# An antibody Fv against a YwqK family antitoxin

The target was a toxin-antitoxin system YwqK family antitoxin from a Hydrogenedentes bacterium.

Target sequence: MAAKKSKPAPFVKYHRDGTVWAKGQTVDGAPVGYWEWFRKDGVIMRSGYFDENGAQTGEWTTYNRNGDVYKVTSVKSKPPRPKRK

Starting Fv, with heavy (HC) and light (LC) chains each numbered sequentially: VH: QVQLVQSGAEVKKPGSSVKVSCKASGGISGAIAVSWVRQAPGQGLEWMGWIDNLEDSINYAQKFQGRVIITADESSNTAYMELNSLKSEDTAVYYCAKLERLPIDAFSKTSTYVMDIWGQGTMVTVSS VL: DIVLTQTPLSLPVSLGDQASISCRSSQSVLSSNGNSLLHWYLQKPGQSPKLLIYKASDRASGVPDRFSGSGSGTDFTLKISRVEAEDLGVYFCSQSTHDPPITFGAGTKLELK

Co-folded model of the target and the binder:
């Protein structure tokens, strides 16, 4: 059961050299929806999905150094995580 | 089933180098993610470092920084660990172990792993 | 580095006994996604280590359900409900948080009385 949530906010994080490392979106600090991760040369490294609770779900793709699909894994969502503490 | 087969035992003199190989079979070709762990006789396990060539990630334990070189040859599905400037305390069984990535923290640049499949080990004896 | 302290270091048992092994971490190994990054390996005599339990409580493929792991944060326990001869060996806990290095406990030798 998803709680009423804020609109997704764009998220970007960078490698130390300033190139994009990760991009996606968050809701209340949790990753949601489609995300991509990149190597320093700009080639995609991984892509995948998070559900509304921030758990991995759906198809997760690993790419080789040339950007070709190396592996696809179908991930089923876990039950909601216990609260921290 | 993925299997890791390591090169054979080696006897080395102090000051020399050793290069241990770890060939993966039964898995997806072109991907190498392995950790190297050693065990001195009668002792516990000591992590040396890892390579994950799909994530462009190489990490060495500080103790071995500057002496260890971990590499991978994607075409042969083989990883290597080279340890230089050998000393008698480097006498140990050296294991390679396949890295299996744990669930991703979207915000962390360092992946986390478990070592799910281990090679048979390579005894390296350093004696004067 | 995160230090893992295992107790006991030697655990003599009879076949059929329940066994319990403790691992205490010097720092929390809880990740932000709620996973405890604490794992258990068994090294049987003359063999390579093998993964038993990962993320504190998840059994690796092929591991019998007489093995169970529990704990969170800093205190972890591995239990064997009824020890069999194939369970004898050295048990290591290990952590693999986002901050290398990977570290191991000193090991607990499970052996016959």
């Amino acid at each position: 059961m998803a709680a009423k949530k804020s609109k997704p906010a764009p998220f970007v994080k960078y490698h130390r050299d300033g190139t994009v490392w990760a991009k996606g979106q968050t809701v209340d600090g949790a990753p949601v929806g489609y995300w991509e991760w990149f190597r320093k040369d700009g080639v995609i490294m991984r892509s995948g999905y998070f559900d509304e609770n921030g758990a991995q779900t759906g198809e997760w793709t690993t790419y080789n150094r040339n950007g070709d699909v190396y592996k696809v894994t179908s991930v089923k969502s876990k039950p909601p995580r216990p609260k921290r503490k | 089933q993925v299997q890791l087969v390591q090169s054979g035992a080696e006897v080395k003199k102090p000051g020399s180098s050793v290069k241990v190989s770890c060939k993966a079979s039964g898995g997806i070709s072109g991907a190498i993610a392995v950790s190297w762990v050693r065990q001195a006789p009668g002792q516990g396990l000591e992590w040396m470092g890892w390579i994950d060539n799909l994530e462009d990630s190489i990490n060495y334990a500080q103790k071995f920084q500057g002496r260890v070189i971990i590499t991978a040859d994607e075409s042969s599905n083989t990883a290597y660990m080279e340890l230089n400037s050998l000393k008698s305390e480097d006498t140990a069984v050296y294991y390679c172990a396949k890295l299996e990535r744990l669930p991703i923290d979207a915000f962390s640049k360092t992946s986390t792993y478990v070592m799910d499949i281990w090679g048979q080990g390579t005894m390296v004896t350093v004696s004067s | 580095d995160i230090v893992l302290t295992q107790t006991p270091l030697s655990l003599p048992v009879s076949l059929g006994d329940q066994a319990s092994i403790s691992c205490r971490s010097s720092q929390s190994v809880l990740s932000s996604n709620g996973n405890s990054l604490l794992h258990w390996y068994l090294q049987k005599p003359g063999q390579s280590p093998k993964l038993l339990i990962y993320k504190a409580s998840d059994r690796a493929s092929g591991v019998p359900d007489r093995f169970s792991g529990s704990g969170s944060g800093t205190d972890f326990t591995l239990k064997i409900s009824r020890v069999e001869a194939e369970d004898l060996g050295v048990y290591f806990c290990s952590q693999s948080t986002h901050d290398p290095p990977i570290t191991f406990g000193a090991g607990t030798k499970l052996e016959l009385k």

Nothing here was measured, and every structure and effect on binding is a computed prediction.

## The HC CDR3 and CDR2 loops

The predicted outcome of the first step, HC Ala106 to Gly, was a large loss of binding. The CDR3 alanine had nestled against target Pro31, Trp35 and Phe50 while its backbone hydrogen-bonded to Trp37. With glycine, the complex could not be modelled reliably. Removing the methyl group probably left a hydrophobic hollow unfilled and made the loop more flexible.

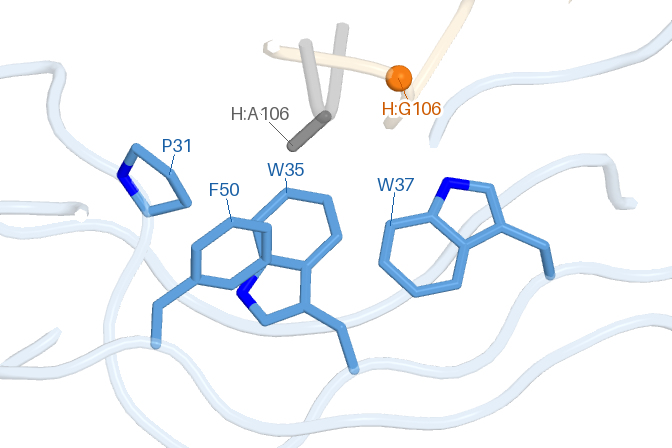
HC Ala106 to Gly, laid onto the earlier pose by target Pro31, Trp35, Trp37 and Phe50, with the old side chain gray, the new one orange and target residues blue. Each close-up shows one of several predicted models, with close polar atoms joined by dashes; only those that persist from model to model count as bonds in the text.

The binder was next changed by HC Asn53 to Thr, in CDR2, and what followed was a predicted enhancement of binding. Asparagine had made a backbone hydrogen bond to target Arg65, whereas threonine only grazed that residue in this model, so the contacts did not explain the gain. The variant became the current lead.

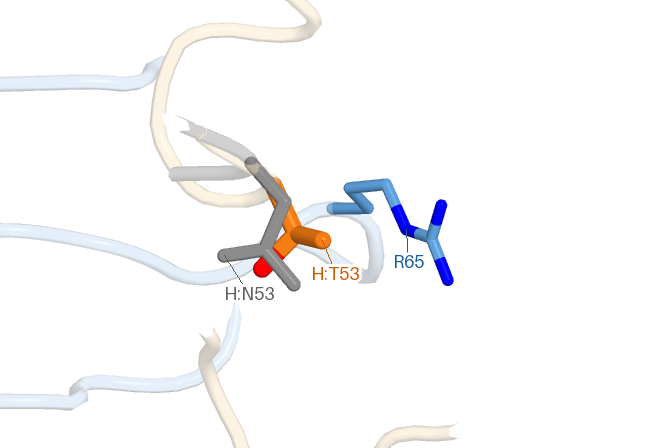
HC Asn53 to Thr, beside target Arg65.

Back in CDR3, the swap of HC Lys109 to Tyr tightened the modelled grip. Lysine had hydrogen-bonded to the backbone of target Tyr14 and rested on Trp21. Tyrosine did both and also lay against Lys13 and Tyr14. Its ring presumably offered a broader surface to these aromatic side chains and the lysine's aliphatic stem. This swap joined HC Thr53 in the current lead.

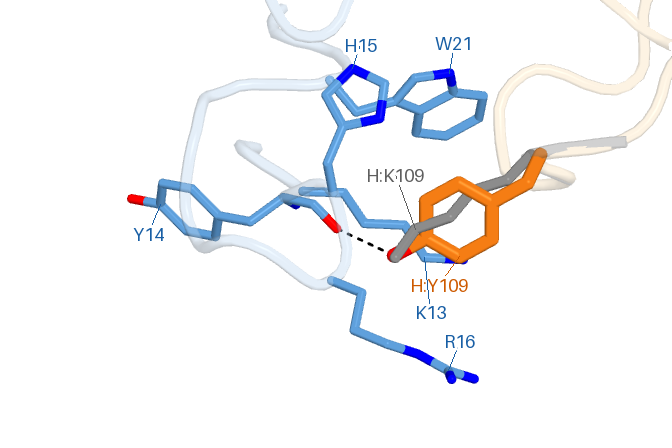
HC Lys109 to Tyr, with target Lys13, Tyr14, His15, Arg16 and Trp21.

It seemed that HC Ser108 to Arg left predicted affinity much lower. Both residues merely brushed target Trp21, and the differences lay elsewhere. HC Glu100 gained a salt bridge to target Lys71 and HC Ser111 a hydrogen bond to target Arg46, but HC Asp56 lost its salt bridge to target Arg39 and HC Tyr109 came off target Tyr14. The long cation may have shifted how the Fv sat, and it was not kept.

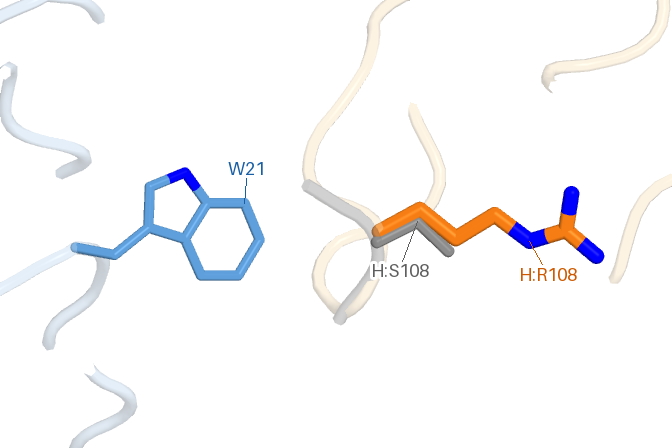
HC Ser108 to Arg, near target Trp21.

The computed outcome of HC Ile104 to Leu was a severe loss of binding. Isoleucine had fitted against target Trp37, Arg46, Gln56 and Trp60. Leucine kept the tryptophans and the backbone hydrogen bond to Gln56, but no longer leaned on Arg46 or Gln56. In CDR2, HC Leu54 lost target Asn64 and HC Asp56 its salt bridge to target Arg39. Since the side chains are isomers, the position of the branch apparently mattered.

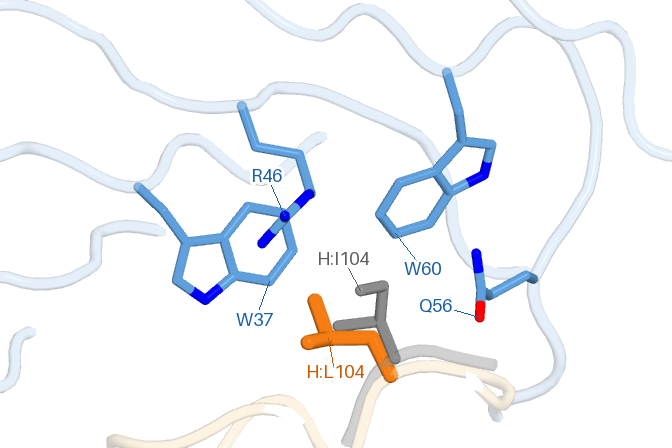
HC Ile104 to Leu, among target Trp37, Arg46, Gln56 and Trp60.

The current lead was then changed by HC Ala106 to Leu, and predicted binding was badly impaired. No dependable binding arrangement emerged. Leucine suits aromatic surroundings chemically, but the space that alanine occupied by target Pro31, Trp35 and Phe50 was probably too shallow for it.

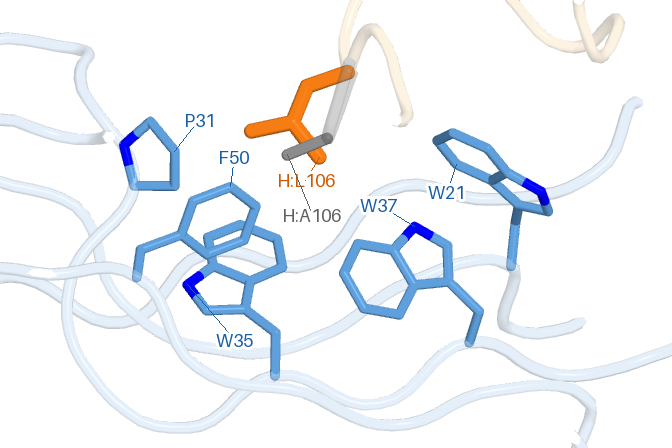
HC Ala106 to Leu, with target Trp21, Pro31, Trp35, Trp37 and Phe50.

Altering the same position by HC Ala106 to Tyr greatly loosened the modelled grip. Again the Fv could not be placed with any certainty. A ring might have stacked with target Trp35 or Phe50, but with the alanine backbone close enough to hydrogen-bond to target Trp37, there was likely no room for one.

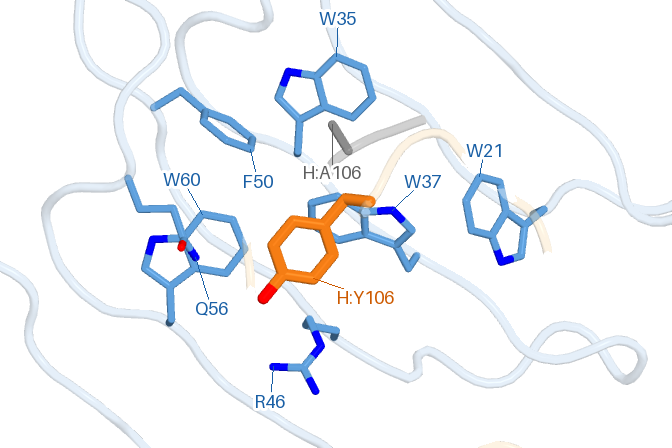
HC Ala106 to Tyr, with target Trp21, Trp35, Trp37, Arg46, Phe50, Gln56 and Trp60.

The swap of HC Tyr109 to Arg appeared to leave computed affinity far lower. Arginine retained only the contact with target Trp21, giving up the packing against Lys13 and Tyr14 and the hydrogen bond to the Tyr14 backbone. Lysine had managed that bond despite its charge, so charge alone was an unlikely explanation. Tyrosine seemed best at combining the bond with broad packing, and it stayed.

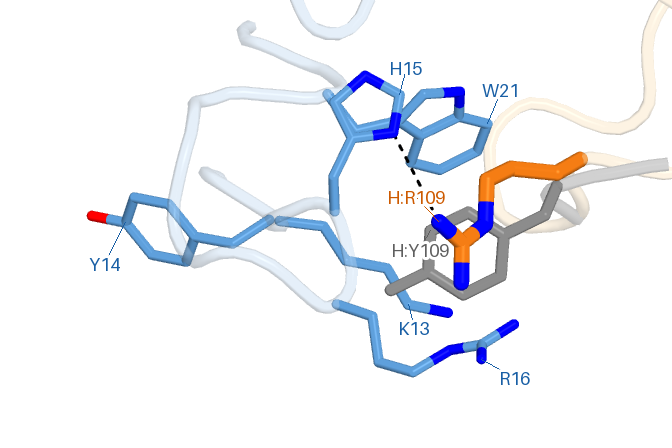
HC Tyr109 to Arg, with target Lys13, Tyr14, His15, Arg16 and Trp21.

The outcome of HC Phe107 to Val was a large predicted loss of binding. Phenylalanine had spread across target Phe11, Thr26, Pro31 and Trp35, with a backbone hydrogen bond to Lys13. The valine variant gave no trustworthy model of the complex. Although hydrophobic, valine was presumably too short to span that patch.

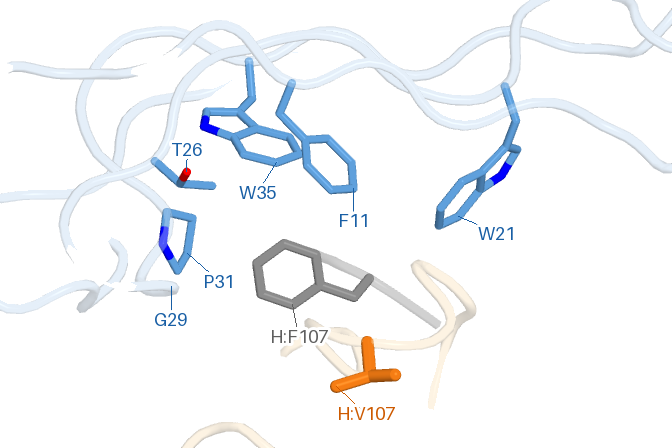
HC Phe107 to Val, laid onto the earlier pose by target Phe11, Trp21, Thr26, Gly29, Pro31 and Trp35.

The next step changed HC Ala106 to Val, and what followed was a major impairment of modelled binding. Valine did sit against target Pro31, Trp35, Trp37 and Phe50, but the backbone hydrogen bond to Trp37 was gone. Next door, HC Phe107 lost target Thr26 and Pro31, and farther off HC Leu54 lost target Asn64. Even this modest extra bulk seemed to prop the loop away from the surface.

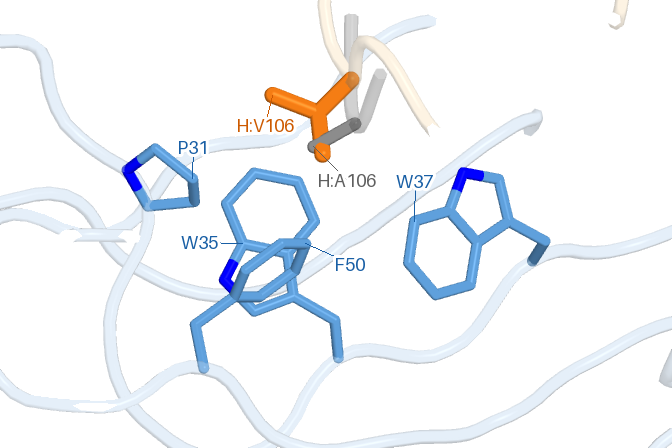
HC Ala106 to Val, against target Pro31, Trp35, Trp37 and Phe50.

When the binder was altered by HC Ala106 to Ser, its predicted grip was sharply loosened, and no reliable complex was obtained. Serine is close to alanine in size, but its hydroxyl would be costly to bury among target Pro31, Trp35 and Phe50. Taken together, the swaps here suggested a site that needed a side chain both very small and nonpolar. Alanine remained.

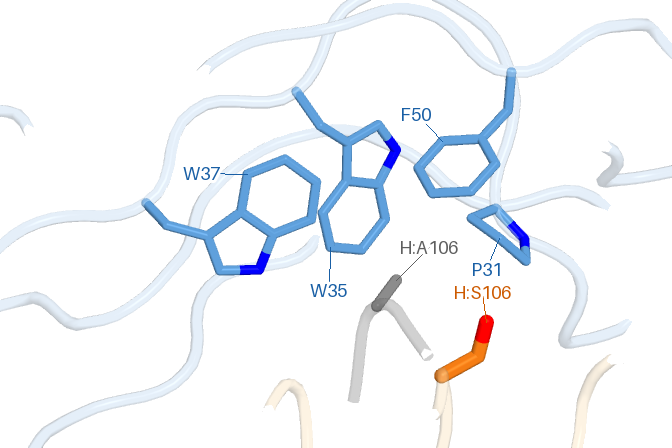
HC Ala106 to Ser, laid onto the earlier pose by target Pro31, Trp35, Trp37 and Phe50.

## The CDR1 loops and HC CDR2

It seemed that LC Gly34 to Asp left predicted affinity lower. Glycine had made no consistent contact, and aspartate only skimmed target Arg81, without forming a salt bridge. Meanwhile HC Arg101 came against target Arg46, and LC Lys55 drew near target Lys78. These encounters between positive charges may have contributed to the loss, and the swap was dropped.

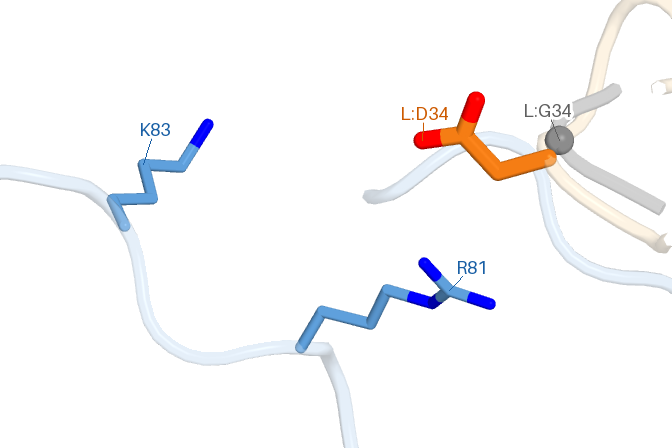
LC Gly34 to Asp, near target Arg81 and Lys83.

The computed outcome of HC Ile28 to Lys was a gain in binding. This CDR1 isoleucine had lain against target Tyr70 and Lys71. Lysine let go of Lys71 but stayed on Tyr70 and hydrogen-bonded to its backbone, while HC Ser29 gained a backbone hydrogen bond to the same tyrosine. A long stem with a polar tip apparently suited this strand by both packing and bonding. The swap entered the current lead, alongside HC Thr53 and Tyr109.

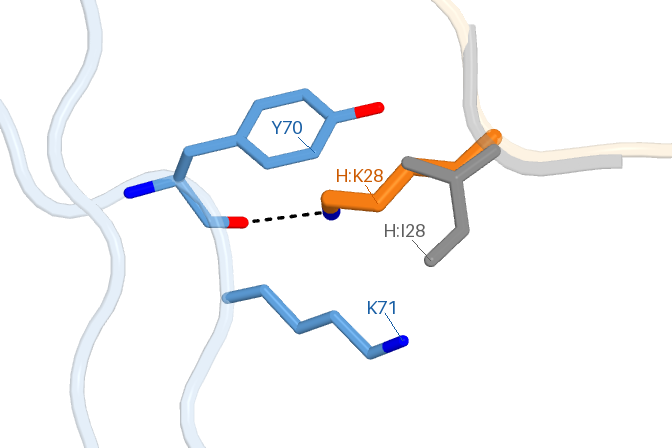
HC Ile28 to Lys, beside target Tyr70 and Lys71.

The binder was then changed by HC Leu54 to His, which impaired predicted binding. Leucine had touched target Thr62, Asn64 and Tyr70. Histidine kept Thr62 and the backbone hydrogen bond to target Arg39, and added a bond to the backbone of target Tyr63. However, it lost Asn64 and Tyr70, and HC Ser29 lost its own bond to that tyrosine. The new polar contact seemingly did not repay those losses, so leucine stayed.

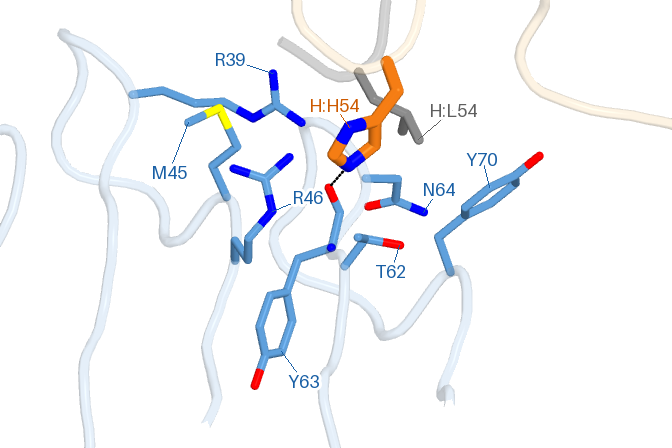
HC Leu54 to His, with target Arg39, Met45, Arg46, Thr62, Tyr63, Asn64 and Tyr70.

## HC CDR3 and LC CDR1

Altering CDR3 by HC Ser111 to Phe loosened the modelled grip drastically. Serine had made only glancing contact with target Arg46, yet with phenylalanine the binding geometry became uncertain. So slight a contact did not explain the loss, though the ring may have crowded the interface or reshaped the loop.

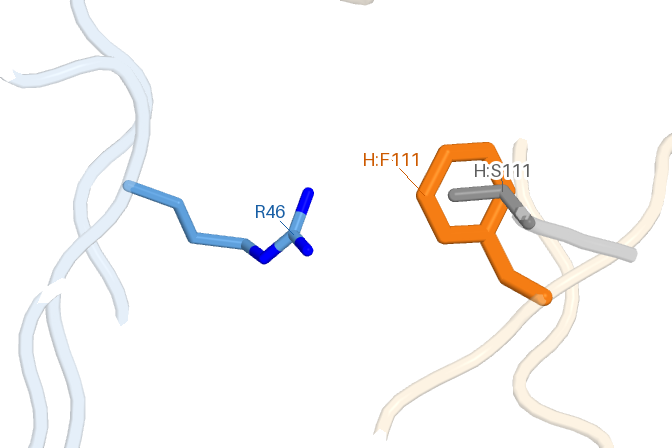
HC Ser111 to Phe, near target Arg46.

The swap of LC Ser32 to Val appeared to leave computed affinity much lower. Neither residue made lasting contact with the target, so the contacts offered no explanation. An indirect effect on loop shape was possible but was not shown.

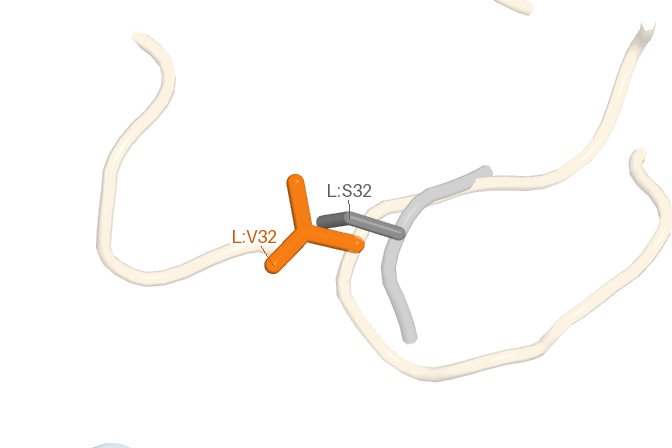
LC Ser32 to Val, with no target residue close enough to be drawn.

The predicted outcome of LC Asn33 to Asp was a loss of binding. The asparagine backbone had hydrogen-bonded to target Arg81 in the starting model, but in the current lead it had no stable contact, and aspartate made none either. The added charge found no target partner, and the cause of the loss remained unclear. The current lead was unchanged.

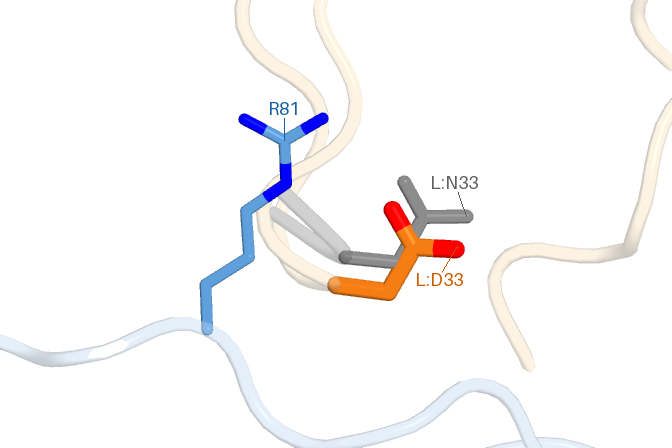
LC Asn33 to Asp, with target Arg81.

## What the target wants from a binder

The best design overall carried HC Ile28 to Lys, HC Asn53 to Thr and HC Lys109 to Tyr. It was predicted to bind far better than the starting Fv, and its interface was modelled with confidence.

Final sequence: VH: QVQLVQSGAEVKKPGSSVKVSCKASGGKSGAIAVSWVRQAPGQGLEWMGWIDTLEDSINYAQKFQGRVIITADESSNTAYMELNSLKSEDTAVYYCAKLERLPIDAFSYTSTYVMDIWGQGTMVTVSS VL: DIVLTQTPLSLPVSLGDQASISCRSSQSVLSSNGNSLLHWYLQKPGQSPKLLIYKASDRASGVPDRFSGSGSGTDFTLKISRVEAEDLGVYFCSQSTHDPPITFGAGTKLELK

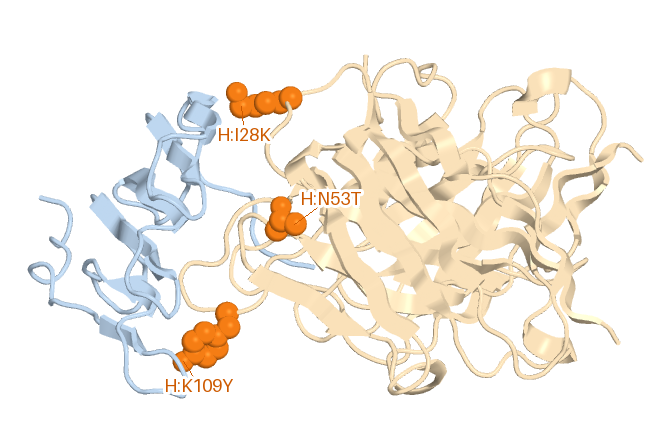
The whole final complex, with the target pale blue, the binder pale orange and the side chains that differ from the start as orange spheres.

The predictions favored an interface carried by the HC, with CDR3 closely fitted to the target's aromatic surface. HC position 104 preferred isoleucine against target Trp37, Arg46, Gln56 and Trp60, and position 106 preferred alanine by target Pro31, Trp35 and Phe50. HC positions 107 and 109 did best with rings: phenylalanine across target Phe11, Thr26, Pro31 and Trp35, and tyrosine along target Lys13, Tyr14 and Trp21.

Around target Tyr70, the models favored a long hydrogen-bond donor at HC Lys28 and a nonpolar side chain at HC Leu54. Threonine was preferred at HC position 53, which showed a backbone hydrogen bond to target Arg65 in the final model. HC Glu55, Asp56 and Glu74 formed salt bridges with target Arg46, Arg39 and Arg65 respectively, although no swap tested them.

The predictions argued against shrinking, enlarging or adding polarity to HC Ala106, moving the branch of HC Ile104, or removing the ring of HC Phe107 or Tyr109. They also disfavored bulky replacements for HC Ser108 and Ser111, and valine or aspartate where these were tried in LC CDR1. Even positions with little or no direct contact could be costly to change.